# Nanobody variants against the chaperone modulatory protein CbpM

Target, the chaperone modulatory protein CbpM from Rhodospirillales: MITIDLLVAQLSGLRRQDLDRWISNAWVRPDGNAGTYVFREIDVARVRLIQELRDEMRINEEALPVVLSLLDQLYDQRRRMRELSAALQRVAPDELRLNLARHLARQD

Starting nanobody, numbered sequentially along the chain: QVQLVESGGGLVQAGGSLRLSCAASGFGLLPLTMGWYRQAPGKQRELVAAIFFSSIIEYADFVEGRFTISRGNAKNTVYLQMNSLSVEDTAVYYCATSSLDEDGYYEEYWGQGTQVTVSS

Predicted complex (target, then binder):
Amino acid sequence: MITIDLLVAQLSGLRRQDLDRWISNAWVRPDGNAGTYVFREIDVARVRLIQELRDEMRINEEALPVVLSLLDQLYDQRRRMRELSAALQRVAPDELRLNLARHLARQD
Amino acid sequence: QVQLVESGGGLVQAGGSLRLSCAASGFGLLPLTMGWYRQAPGKQRELVAAIFFSSIIEYADFVEGRFTISRGNAKNTVYLQMNSLSVEDTAVYYCATSSLDEDGYYEEYWGQGTQVTVSS
């Protein structure tokens, strides 16, 4: 875990005012309150994602919340699919699993 | 989990060419950026070229039009075509990728490096 001041010092190109705005917009959600924020590794990864989208992919600030929302929804759906697949492996009879695998492999 | 495998390095005479390749493997990998870095003995690692998922390409100034980065048919492969090589291009070349992992978290991955040696 690291403080906001250390994070700004460690990440090249990160300005404090940008990070403050991203927290205010809830694009990244560190623990704590204003003046005492603490960033976990996943929060640091989120900050780096926002930097990549804005600075390298040149997505303007107005579009960033749309892109972040779409990414979050996509990965939520991918997680739910993984959970469903794992549940099927645990509880479905062998015949059902085989029939489902054949169905998903076939295209019309 | 994610592995980057570089190939194509070796010994080449000045003025010659080499083509480096990098293949990413691992379940759930979706690279946002793929690129090449190099490190010469006694120097810091420096960017050579990067290609972003948006298809924006960035080259270091020292490339001066001599190298071309490209993506393979599979989006998990990147190439670096290196032409007009000079002794100053001698370095270990590393493939690197920034991507979202299977849970959607930003991660960076590095290859082991491939040696490029340019003889006069």

All structures and outcomes here were computed rather than measured, so each statement about binding is a prediction drawn from a modelled interface.

Design 1. L32I changed a leucine in the binder's CDR1 that rested against Met57 of the target. The variant ranked lower than the starting sequence, which remained the working design. No reliable model of the complex emerged, leaving the contacts of Ile32 unknown. Isoleucine matches leucine in size but branches closer to the backbone, so the difficulty may have been one of shape.

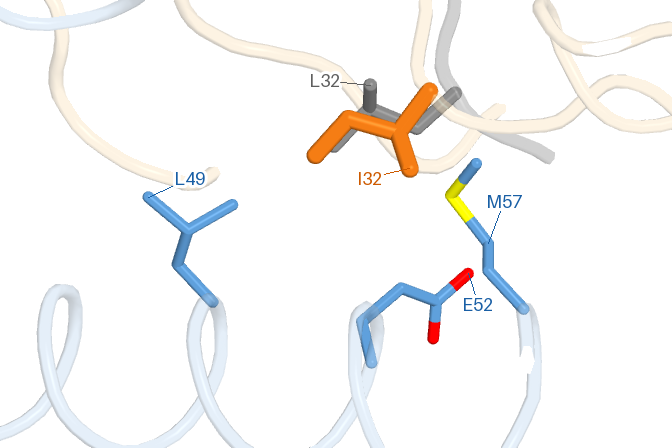
L32I beside target Leu49, Glu52 and Met57, with the old side chain in gray, the new one in orange and the target's residues in blue. Throughout, dashed lines are the polar contacts of just the one model drawn; the discussion ignores those that don't recur across predictions.

Design 2. In CDR3, L100V shortened a leucine that lay against Leu49, Leu71 and Tyr75, a hydrophobic patch on the target's helices. The mutation was predicted to diminish binding and was dropped. The variant could not be placed on the target with confidence, but valine, one carbon smaller, plausibly lacked the reach to span this patch.

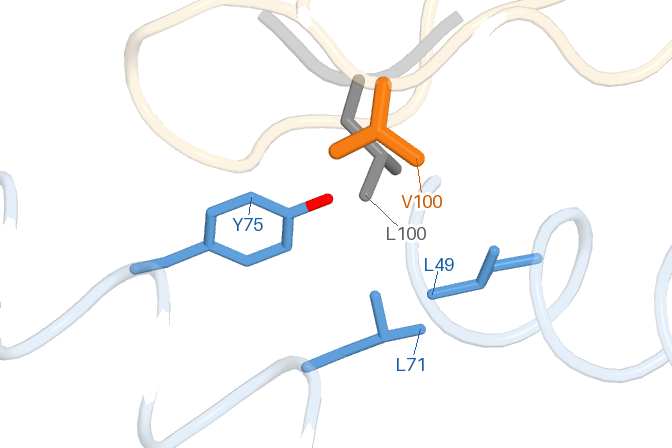
L100V with target Leu49, Leu71 and Tyr75.

Design 3. Y105V replaced a CDR3 tyrosine that leaned on target Ile42. This variant scored above the working design and took its place. Val105 only grazed target Ile42 and Ala45, while binder Gly28 gained a backbone hydrogen bond to target Arg78. The lighter local contact did not explain the gain, although removing a bulky ring may have let the nanobody settle differently.

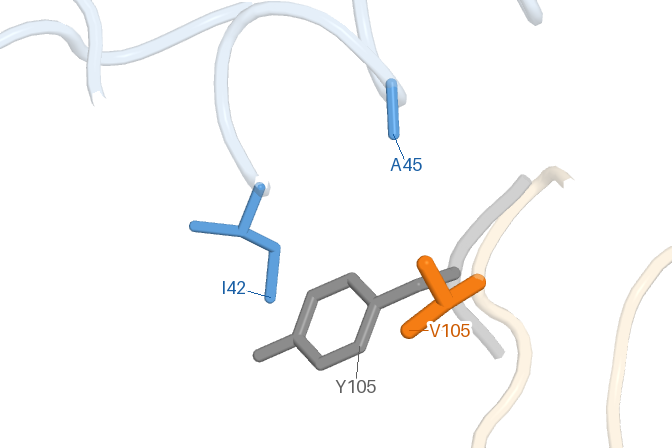
Y105V next to target Ile42 and Ala45.

Design 4. S54N exchanged a CDR2 serine, in only glancing contact with target Met57, for asparagine. It was predicted to stabilize the complex and was carried forward with Y105V. Asn54 lay against Met57 and hydrogen-bonded to its backbone. Binder Ile56 also gained contact with that methionine, while the bond from binder Gly28 to target Arg78 disappeared. The longer amide side chain probably reached a backbone group that serine could not.

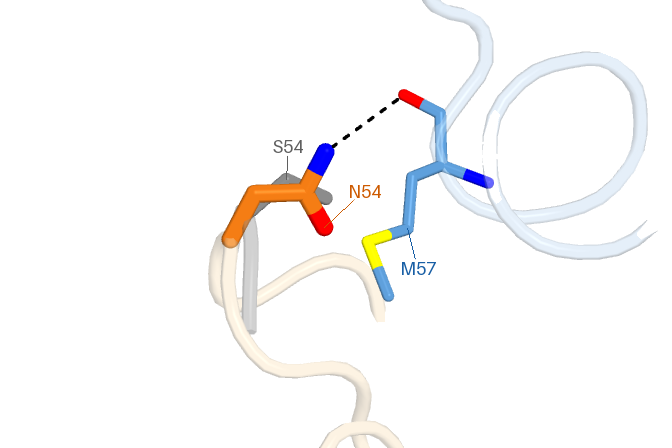
S54N and target Met57.

Design 5. G104R put a long, positively charged side chain on a CDR3 glycine that just brushed target Tyr75. The result ranked far lower than the working design and was discarded. Modelling gave no dependable bound arrangement. Arginine may have crowded the interface, or the loop may have needed a backbone conformation that glycine adopts more easily than other residues.

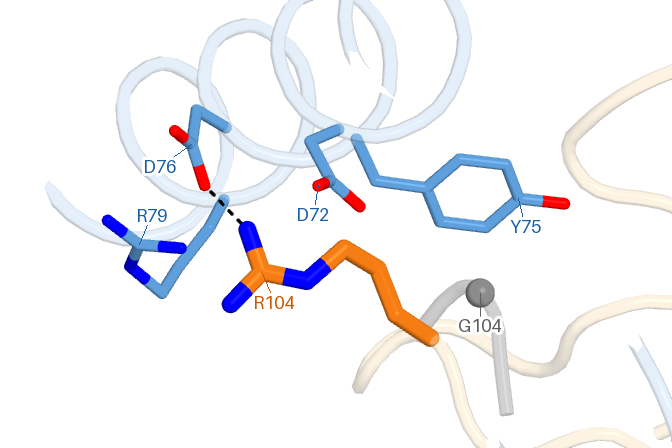
G104R among target Asp72, Tyr75, Asp76 and Arg79.

Design 6. Binder Ser98, in CDR3, made only faint contact with target Glu52 in the working design, and S98Y turned it into tyrosine. This was predicted to destabilize the complex severely, so serine stayed. Without a trustworthy structure the cause remained uncertain, though a large aromatic ring may not have fitted near the base of the loop.

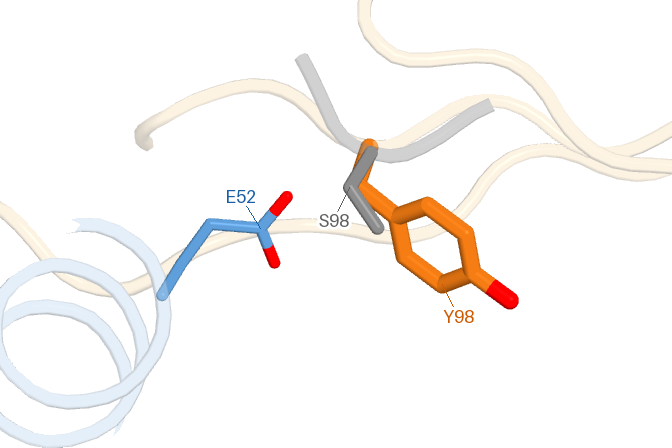
S98Y, laid onto the earlier design's pose, near target Glu52.

Design 7. Y106N altered a CDR3 tyrosine that lay across target Ala45, Arg48, Leu49 and Glu52 and also hydrogen-bonded to that glutamate. The variant scored far below the working design and was set aside. Its position on the target was unresolved. Asparagine can form hydrogen bonds, but it presumably could not replace the broad surface that the ring offered to this helix.

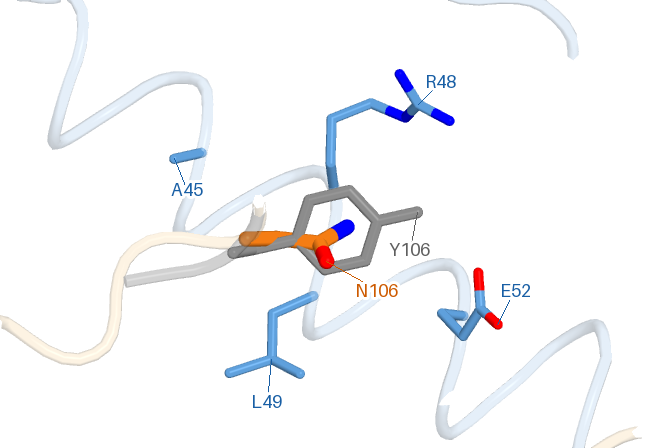
Y106N, laid onto the earlier design's pose, with target Ala45, Arg48, Leu49 and Glu52.

Design 8. Y106I substituted a branched hydrocarbon for the same tyrosine, with its hydrogen bond to target Glu52 and its contacts along the helix. Binding was predicted to diminish sharply, and the working design kept Tyr106. Again no convincing complex was obtained. Hydrophobic character alone appeared insufficient, perhaps because isoleucine has neither the flat face nor the hydroxyl of tyrosine.

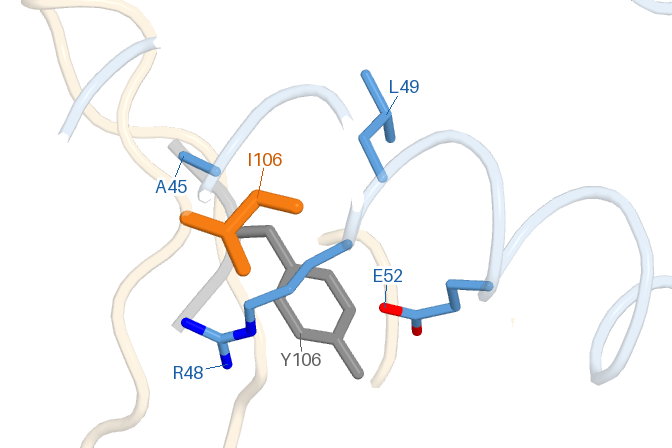
Y106I alongside target Ala45, Arg48, Leu49 and Glu52.

Design 9. G104L introduced leucine at the CDR3 glycine that skimmed target Tyr75. It ranked much lower and was not retained. Leu104 did nestle against target Leu71, Leu74 and Tyr75. Binder Leu29 and the backbone at Glu102 also engaged target Arg78, and binder Ser98 hydrogen-bonded to target Glu52. However, binder Phe53 left target Met57, binder Leu100 left target Tyr75, and binder Glu102 lost its backbone hydrogen bond to target Arg82. The added bulk seemed to buy new contacts by displacing more useful ones.

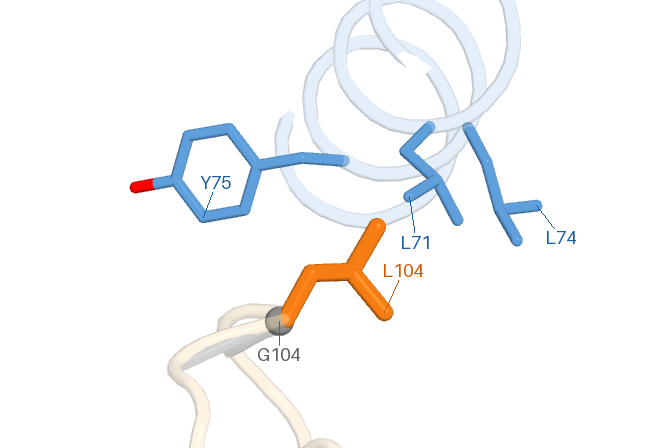
G104L with target Leu71, Leu74 and Tyr75.

Design 10. E102L removed the charge from a CDR3 glutamate that held target Arg82 through a backbone hydrogen bond. The variant scored below the working design, which stood unchanged. Leu102 preserved that bond, binder Ser98 gained a hydrogen bond to target Glu52, and binder Val105 closed against target Ile42. These contacts did not account for the decline. One possibility was the loss of longer-range attraction between the glutamate and the target's nearby arginines.

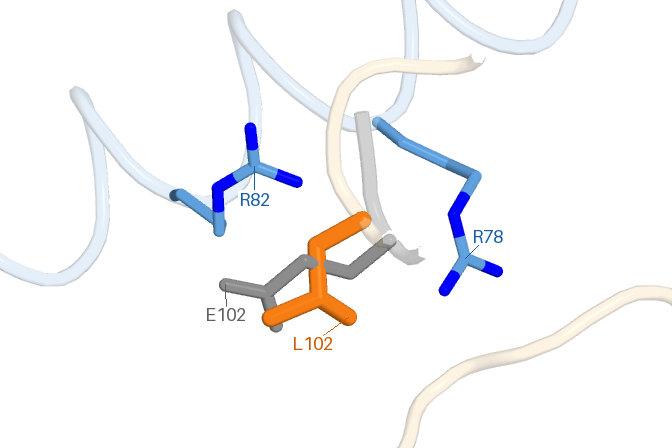
E102L near target Arg78 and Arg82.

Design 11. L100I moved the branch point of the CDR3 leucine seated on target Leu49, Leu71 and Tyr75. The mutation was predicted to destabilize the complex greatly and went no further. Ile100 still met Leu71 and Tyr75 but no longer reached Leu49. Since the two side chains are isomers, the patch appeared to discriminate by shape.

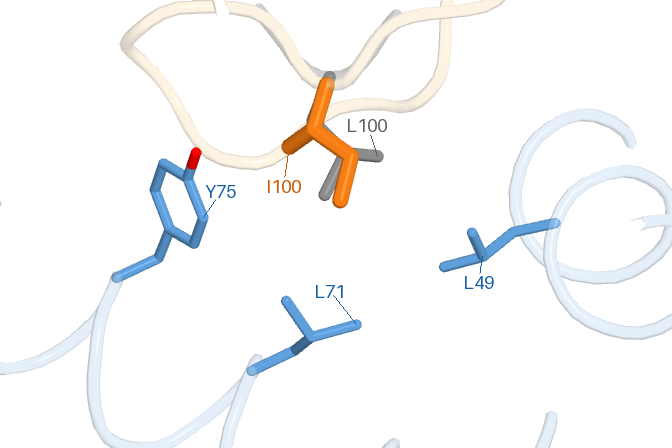
L100I beside target Leu49, Leu71 and Tyr75.

Design 12. V105Y returned tyrosine to the CDR3 position where valine lightly touched target Ile42 and Ala45, now with binder Asn54 present. The reversal ranked lower, and valine was kept. Tyr105 regained its contact with Ile42, but binder Phe53 lost contact with target Met57. As in design 3, the ring's closer local fit may have come at a cost to the seating of the other loops.

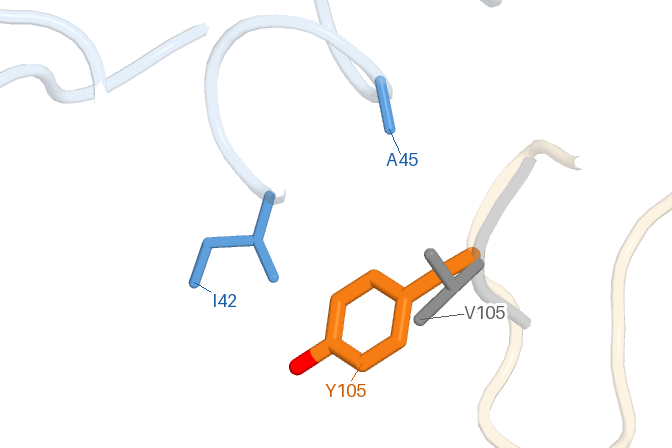
V105Y with target Ile42 and Ala45.

Design 13. T33R placed arginine at a CDR1 threonine that hydrogen-bonded to target Glu52. Predicted to boost binding, it joined S54N/Y105V in the working design. Arg33 formed a salt bridge with Glu52, and binder Glu108 came to lie against target Arg48, although binder Leu32 and Phe53 both drew away from target Met57. Pairing the target's carboxylate with a full positive charge probably outweighed those losses.

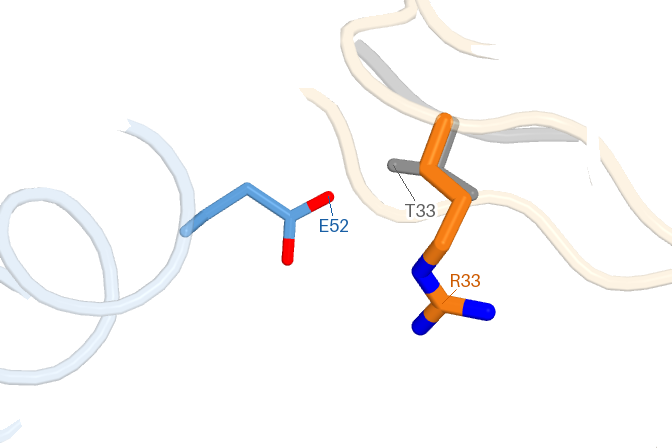
T33R and target Glu52.

Design 14. L100V was made on the working design that now carried Arg33, where binder Leu100 still spanned target Leu49, Leu71 and Tyr75. It scored far below that design and was rejected. Val100 retained only Tyr75. Binder Leu32 recovered target Met57 and binder Ser98 hydrogen-bonded to target Glu52, while binder Glu108 lost its close fit against target Arg48. Losing both target leucines was the likeliest cause, consistent with the earlier mutations at this position.

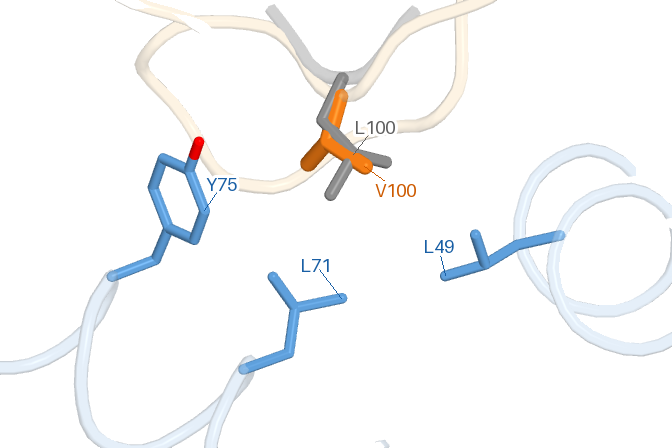
L100V next to target Leu49, Leu71 and Tyr75.

Design 15. Y106T put threonine in place of the CDR3 tyrosine that covered target Ala45, Arg48, Leu49 and Glu52 and hydrogen-bonded to the last of these. The variant ranked far lower, leaving the working design as it was. Its bound geometry could not be established. A hydroxyl on a short side chain was apparently no substitute, and together with the asparagine and isoleucine results this suggested a need for the ring's area and reach.

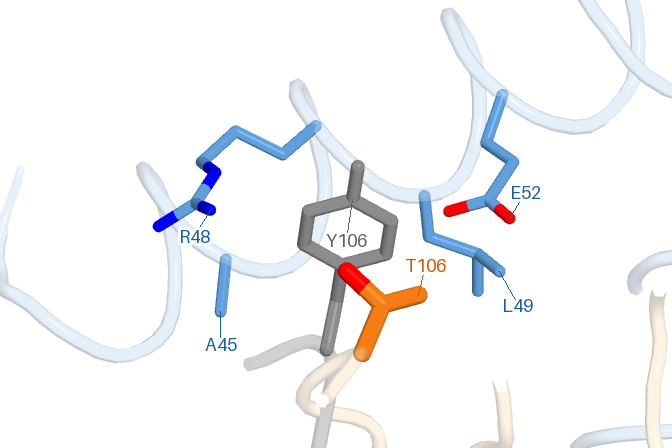
Y106T with target Ala45, Arg48, Leu49 and Glu52.

Design 16. In CDR2, F52R replaced a phenylalanine resting on target Glu56 and Met57. The mutation was predicted to diminish binding and was not adopted. Arg52 maintained both contacts and added a salt bridge to Glu56, so the contacts alone gave no explanation. The new ion pair may not have repaid the cost of stripping water from arginine and restraining its flexible chain, whereas a rigid, nonpolar ring suits a neighbouring methionine.

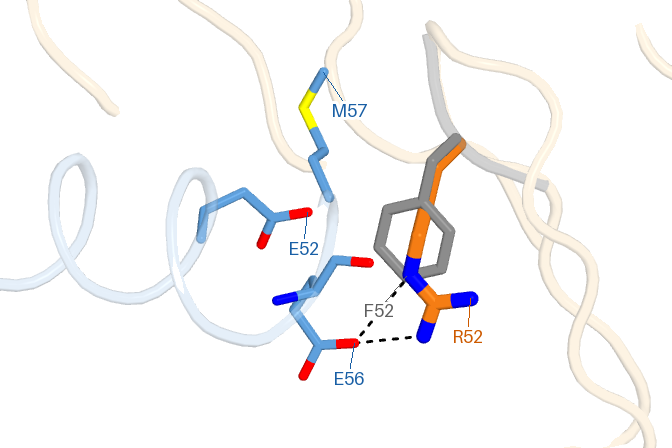
F52R near target Glu52, Glu56 and Met57.

Design 17. G104L, this time in the presence of binder Arg33, added a side chain to the CDR3 glycine at the edge of target Tyr75. The variant scored below the working design, and glycine remained. Leu104 again met target Leu71, Leu74 and Tyr75. Binder Leu29 and Leu32 picked up target Arg78 and Met57, respectively, and binder Glu58 formed a salt bridge with target Arg58. As in design 9, however, binder Leu100 lost target Tyr75 and binder Glu102 lost its backbone bond to target Arg82, suggesting that a bulky residue here pushed CDR3 out of place.

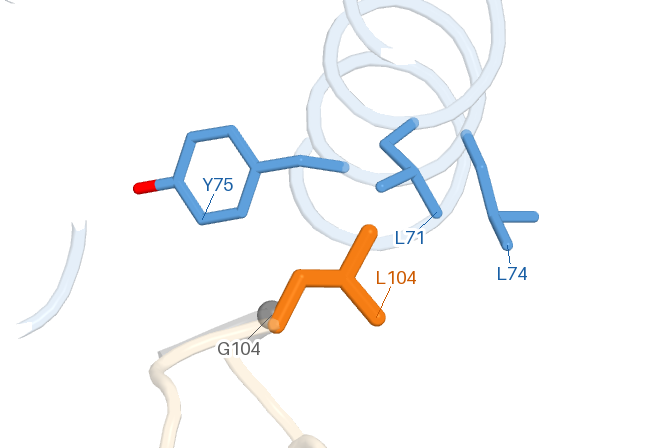
G104L beside target Leu71, Leu74 and Tyr75.

The best design overall was design 13, T33R/S54N/Y105V, which ranked far higher than the start and had a confidently predicted interface.

Its sequence: QVQLVESGGGLVQAGGSLRLSCAASGFGLLPLRMGWYRQAPGKQRELVAAIFFNSIIEYADFVEGRFTISRGNAKNTVYLQMNSLSVEDTAVYYCATSSLDEDGVYEEYWGQGTQVTVSS

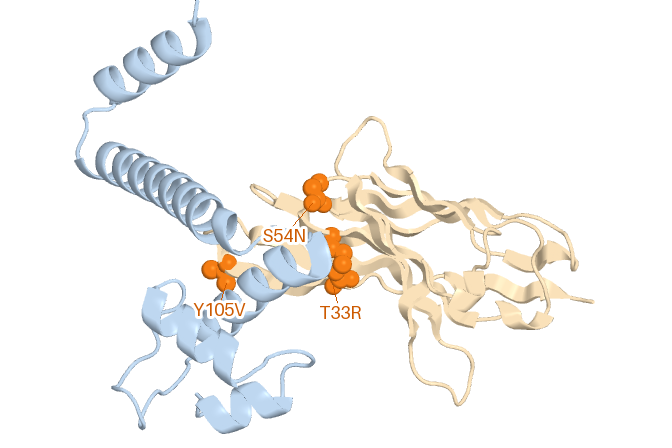
The whole final complex, with the target in pale blue, the binder in pale orange and the side chains that differ from the start as orange spheres.

Against CbpM, the predictions favored a binder whose CDR3 fitted closely to the target's helices. Binder position 100 called for leucine, which spanned target Leu49, Leu71 and Tyr75 as neither valine nor isoleucine appeared able to do. Position 106 called for tyrosine, lying across target Ala45, Arg48 and Leu49 and hydrogen-bonding to Glu52, though no other aromatic residue was tried. Around these anchors the smaller option was preferred: serine at 98, glycine at 104 and valine at 105.

The favored polar contacts matched the target's local charge. Binder Arg33 paired with target Glu52, while binder Asp103 and Glu108 formed salt bridges with target Arg82 and Arg48, respectively, although neither of those acidic residues was varied. Glutamate was also preferred to leucine at binder position 102. Around target Met57, the best model gathered binder Phe52 and Ile56, with Asn54 bonding to the target's backbone, and leucine ranked higher than isoleucine at nearby binder position 32.

The predictions argued against shortening or reshaping binder Leu100 and Tyr106, adding bulk at positions 98, 104 or 105, and trading the ring of Phe52 for arginine. An extra hydrophobic contact or salt bridge did not in itself make a design rank higher, particularly when the existing fit of CDR3 was disturbed.